The target was a DUF1902 domain-containing protein from the Cyanobacteriota/Melainabacteria group.

Target sequence: MTLNDPRKIYTHATNASSNETGAVLHVRYKGTSRDIALDILEVESGTADDEIKRAVAAFLDTSLDDLKLLVIERHENGNLTMRPPAVFG

Starting minibinder sequence: SARDREIRRLAEQFRDVYLQVVAGSKDDNVRMMGGFAATVVVELLEALGDPELRAQLRANRKQEIAYFERKRDESSDPNLREALQILIRMFEVL

All structures and binding outcomes described here were computed, not measured.

Trial 1 made the binder mutations D28→E, L57→E and F91→W. D28 had rested against target H75 and E76, L57 had grazed target R28 and G31, and F91 had no stable partner. The set was predicted to be neutral, so the starting design remained the parent sequence, the base for further mutations. E28 hydrogen-bonded to target H75 and E57 formed a salt bridge with target R28, gains perhaps offset by the lost contact with target E76.

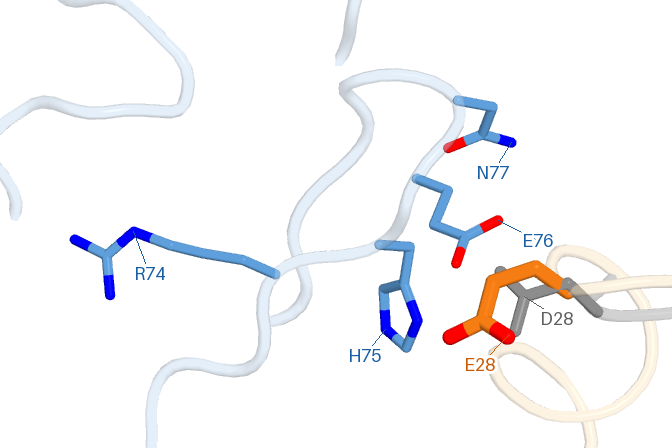
D28→E beside target H75 and E76, with the old side chain gray, the new one orange and target residues blue. The close-ups each come from a single predicted structure, whose polar contacts are dashed; the text counts only contacts that most of the models share.

Trial 2 paired D28→H with M32→Q. D28 had hydrogen-bonded to the backbone of target E76, and M32, also in helix 2, had lain against target H26, H75, N79 and T81. The pair was expected to reduce affinity and was dropped. Both new residues made hydrogen bonds, but Q32 no longer reached target T81. Polar contacts may have been a poor substitute for methionine's nonpolar packing.

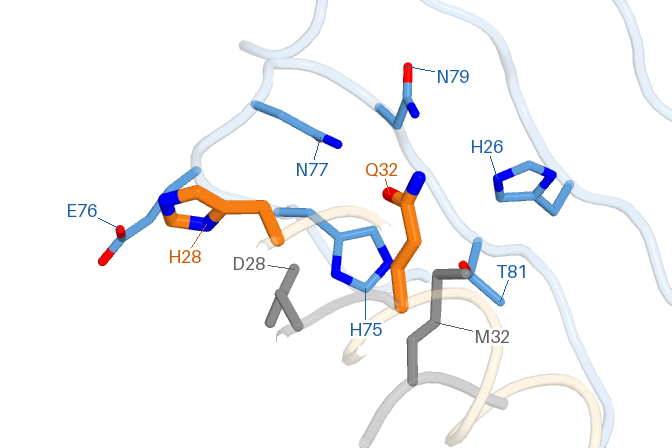
M32→Q and D28→H among target H26, H75, E76, N79 and T81.

Trial 3 introduced E43→K and R70→F. E43, in helix 2, had formed a salt bridge with target R28, while R70 had no lasting target contact. The change was predicted to be strongly deleterious and was discarded. The binder could not be placed reliably, plausibly because lysine put a positive charge beside the target's arginine.

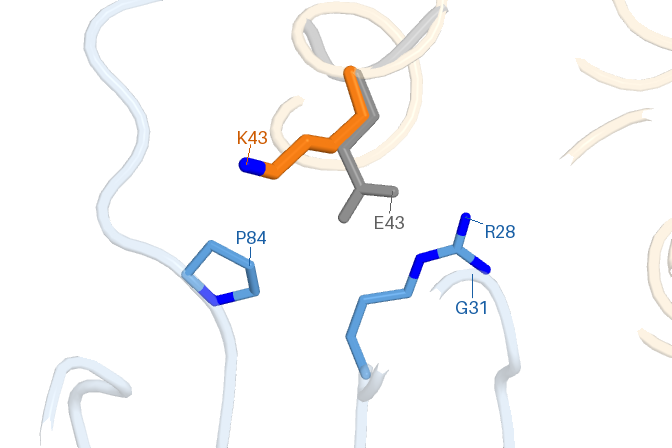
E43→K overlaid on the parent pose, near target R28, G31 and P84.

Trial 4 combined Y18→R, E43→K and N60→A. The old residues had engaged target F88, R28 and the G31 backbone, respectively. These mutations were expected to reduce affinity greatly and were not kept. No dependable pose emerged. The charge reversal shared with trial 3 was a likely cause, though the other mutations could have contributed.

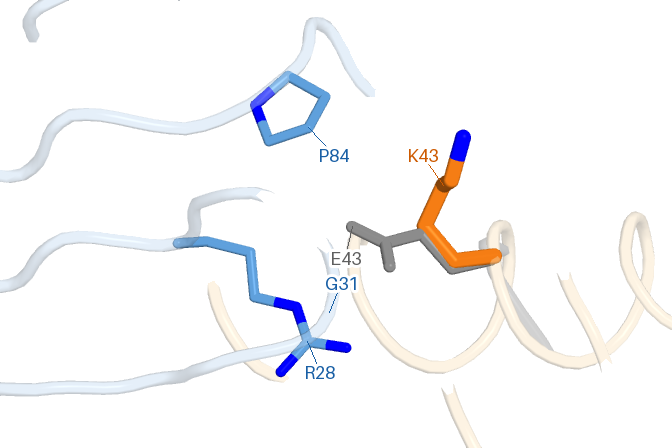
Target R28, G31 and P84 around E43→K, superimposed on the parent pose.

Trial 5 tested R15→W and E64→Y. R15 had touched target F88, while E64, in helix 3, had paired with target R28 and hydrogen-bonded to target S33. Predicted to be strongly deleterious, the pair was rejected. The binding arrangement was uncertain, but tyrosine lacks the charge that had probably helped hold the target's arginine.

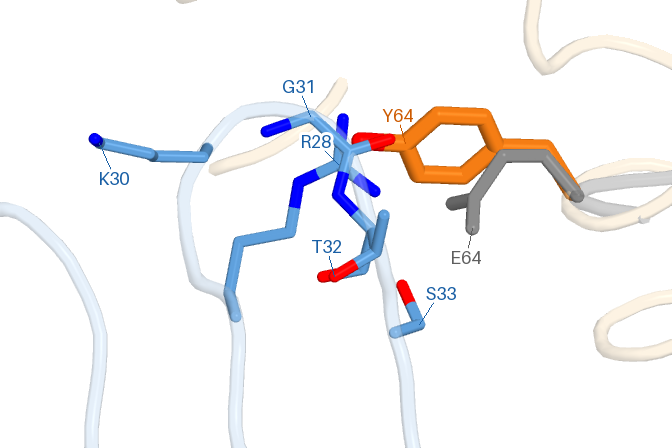
E64→Y overlaid on the parent pose, near target R28, T32 and S33.

Trial 6 made M32→E and T39→E. M32 had sat among target H26, H75, N79 and T81, and T39 had contacted target R83 and P84. The pair was expected to reduce affinity and was set aside. E32 gained hydrogen bonds but left target T81, E39 lacked threonine's hydrogen bond to target R83, and helix 1 lost contact with target F88. The added polar bonds apparently did not repay the lost packing.

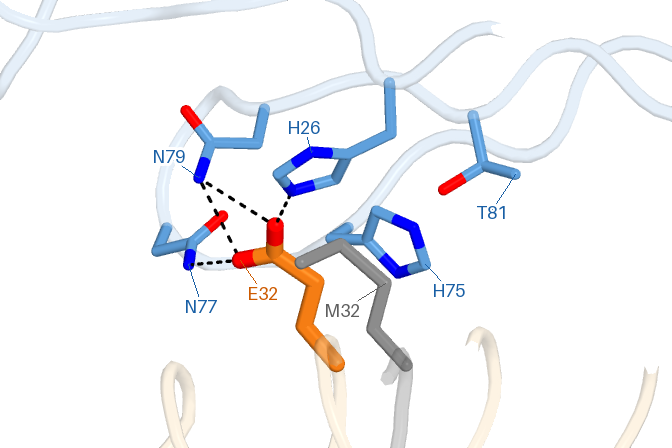
M32→E among target H26, H75, N77, N79 and T81.

Trial 7 introduced G35→K and L44→F in helix 2. G35 had only brushed target R83, and L44 had no regular target partner. The pair was predicted to be beneficial, and this variant became the parent sequence. K35 lightly touched target E73, F44 stayed off the interface, and binder Q56 gained a hydrogen bond to the backbone of target G31. Charge attraction or a steadier helix without glycine might have helped, but neither mutation was tested alone.

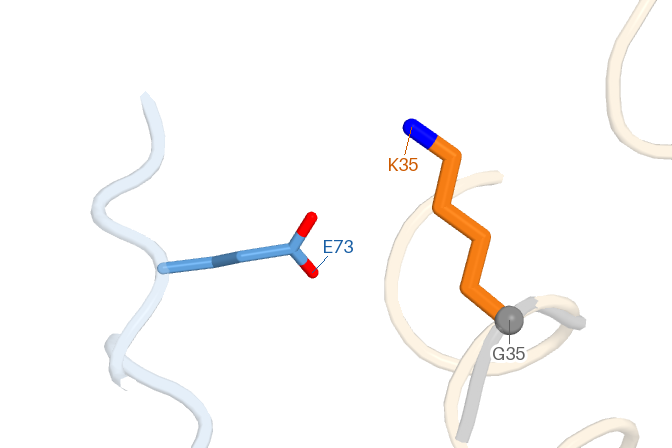
G35→K near target E73.

Trial 8 combined R15→N, V42→I and Y67→K. R15 and V42 had met target F88, while Y67 had lain along target strand residues S33, R34 and D35, hydrogen-bonding to the last. The set was expected to reduce affinity sharply and was dropped. N15 and I42 kept their predecessors' contacts, but K67 made only a hydrogen bond to the backbone of target S33. Losing the aromatic cover over the strand seemed the likeliest cost.

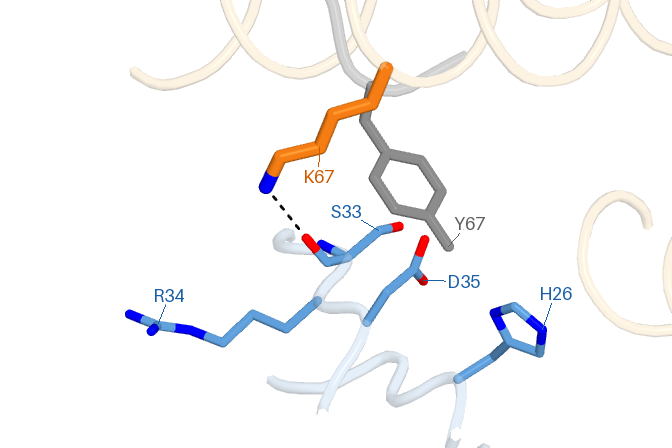
Y67→K beside target S33, R34 and D35.

Trial 9 made D28→G and N29→R. D28 had hydrogen-bonded to target H75 and E76, and N29 to target N77 and N79. The pair was predicted to be deleterious and was not retained. Both replacements merely skimmed target H75, suggesting that the short polar side chains had usefully fastened this end of helix 2.

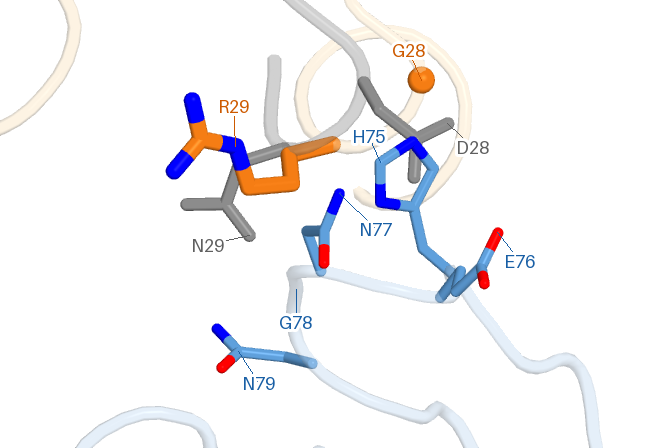
D28→G and N29→R near target H75, E76, N77 and N79.

Trial 10 tested L57→S and N60→Y in helix 3. L57 had grazed target R28, and N60 had hydrogen-bonded to the backbone of target G31. The change was predicted to be neutral, and the parent sequence stood. S57 made no stable contact, while Y60 leaned on target G31 and T32, perhaps making up for lost hydrogen bonding with packing.

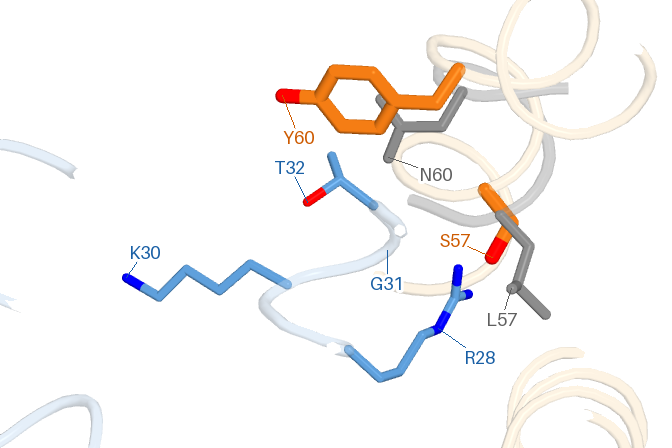
N60→Y and L57→S near target R28, K30, G31 and T32.

Trial 11 introduced E43→V, E64→Y and K71→L. Both glutamates had formed salt bridges with target R28, and K71 with target D35. The set was expected to reduce affinity greatly and was discarded. No reliable complex was obtained, probably because uncharged side chains could not replace those ion pairs.

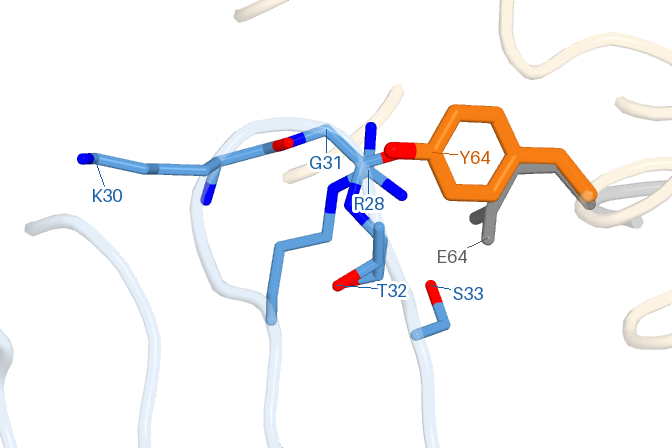
E64→Y superimposed on the parent pose, beside target R28, T32 and S33.

Trial 12 made E43→R, L57→I and E64→K, all at positions that had touched target R28, L57 only lightly. Predicted to be strongly deleterious, these were also rejected. The binder's placement was unresolved. Surrounding the target's arginine with positive charges had presumably turned attraction into repulsion.

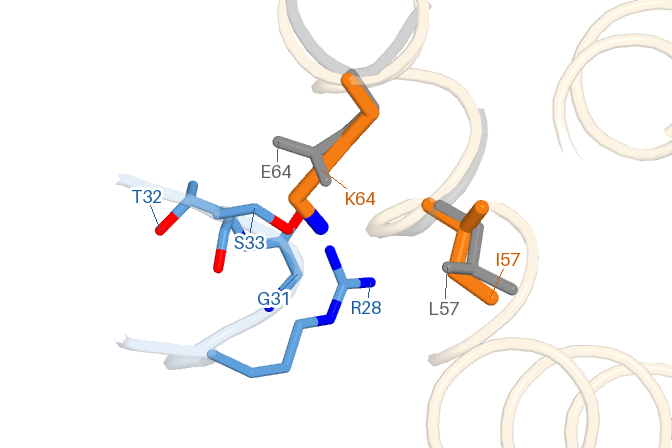
E64→K and L57→I overlaid on the parent pose, near target R28 and S33.

Trial 13 combined F36→E, V42→I and Q56→E. F36 had covered target H26, V27, R28, S33 and T81, V42 had met target A86 and F88, and Q56 had touched target K30 and G31. The set was expected to reduce affinity substantially and was dropped. I42 and E56 kept their packing, although E56 lacked glutamine's hydrogen bond. E36 reached only target H26 and T81, suggesting that a smaller, charged group could not cover these strands as the ring had.

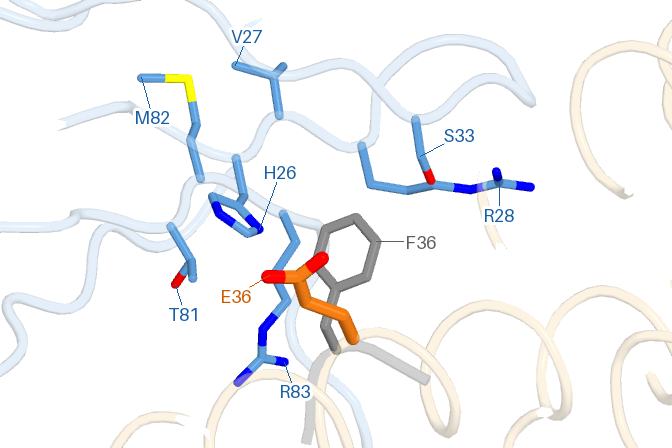
F36→E among target H26, V27, R28, S33 and T81.

Trial 14 tested F14→L, E43→I and L57→E. F14 had rested on target F88, while E43 had paired with target R28 and L57 had brushed it. The combination was predicted to be strongly deleterious and was not kept. It gave no trustworthy pose. Although E57 had reached target R28 in trial 1, it apparently could not stand in for E43 here.

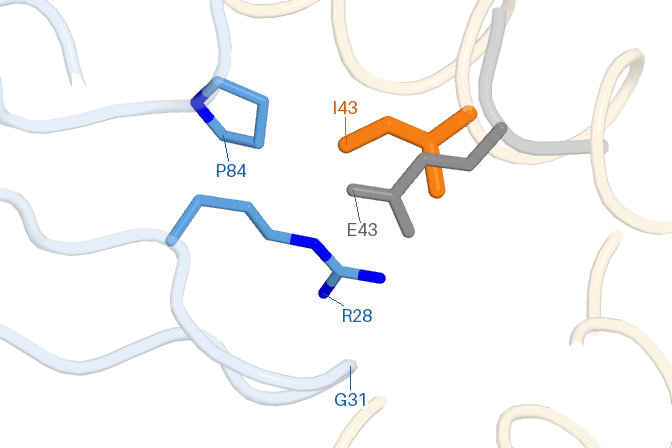
E43→I overlaid on the parent pose, near target R28, G31 and P84.

Trial 15 made R15→F, M32→H and A38→I. R15 and, faintly, A38 had touched target F88, while M32 had spanned target H26, H75, N79 and T81. The set was expected to reduce affinity and was left behind. F15 and I38 contacted target F88, but binder F14 and V41 no longer did, and H32 engaged only target H75. Either loss of packing could have been responsible.

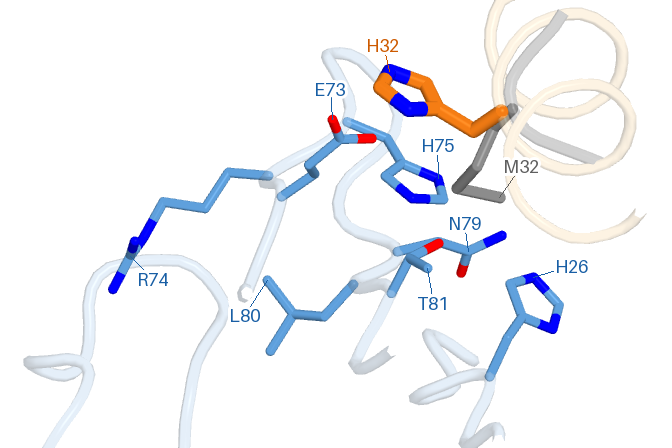
M32→H among target H26, H75, N79 and T81.

Trial 16 introduced Y18→L, T39→W and V42→R. Y18 and V42 had lain against target F88, and T39 against target R83 and P84. These were predicted to be strongly deleterious and were discarded. W39 stretched along target P84 to A86, but L18 and R42 made no lasting contact, and binder F14 and R15 also lost target F88. The nonpolar cradle around that ring had probably opened.

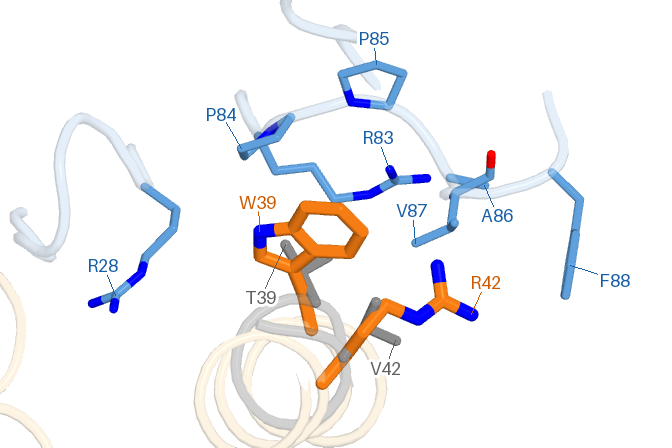
T39→W and V42→R beside target R83 through F88.

Trial 17 combined N29→E, M32→E and F36→Y. N29 had hydrogen-bonded to target N77 and N79, while M32 and F36 had covered the strands around target H26 and T81. The set was expected to reduce affinity and was rejected. The binder shifted: E29 and Y36 hydrogen-bonded to target H75 and H26, respectively, and E32 paired with target R83 but approached acidic target E73. Repulsion and lost packing may have outweighed the new bonds.

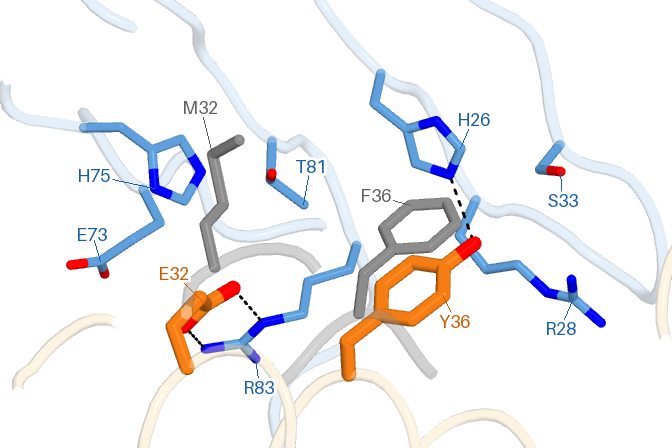
F36→Y and M32→E among target H26, E73, H75, T81 and R83.

Trial 18 made R15→K, V17→L and E46→Q. R15 had touched target F88, while V17 and E46 had no consistent target contact. The set was expected to enhance affinity and was carried forward. K15 still met target F88, and L17 and Q46 stayed off the interface. Elsewhere, binder K35 formed a salt bridge with target E73 while also lying against positively charged target R83. That bridge may have helped, but the mutated residues' own contacts did not explain the gain.

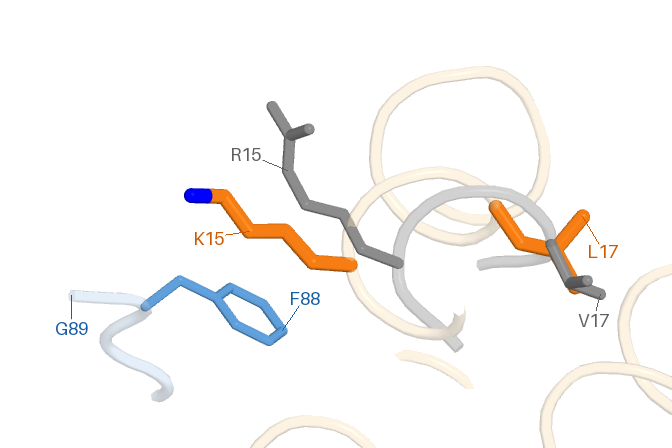
R15→K and V17→L with target F88 and G89.

The best design overall came from trial 18 and carried R15→K, V17→L, G35→K, L44→F and E46→Q. Together, these were expected to enhance affinity greatly over the start, and the interface was predicted with confidence.

Final sequence: SARDREIRRLAEQFKDLYLQVVAGSKDDNVRMMGKFAATVVVEFLQALGDPELRAQLRANRKQEIAYFERKRDESSDPNLREALQILIRMFEVL

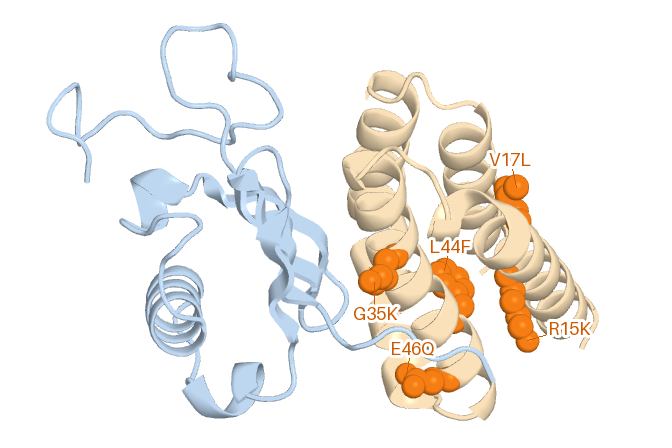
The whole final complex, with the target pale blue, the binder pale orange and side chains that differ from the start as orange spheres.

The predictions most clearly favored glutamates at binder positions 43 and 64, facing target R28. Every variant that removed or reversed either charge lost a reliable pose, although each carried other mutations too. Over the target's strands, they favored nonpolar or aromatic packing from binder M32, F36 and Y67. Around target F88, they favored a snug cradle of binder F14, Y18, A38, V41 and V42, with lysine or arginine at position 15 and a small threonine at 39 beside target P84.

At the edges, the favored binder kept short hydrogen-bonding residues at 28 and 29, and had lysines at 35 and 71 opposite target E73 and D35. Binder positions 57 and 60 appeared more tolerant. The predictions argued against positive charge at 43 or 64, polar replacements for M32, charged replacements for F36 or Y67, and bulky or charged residues that disturbed the packing around target F88.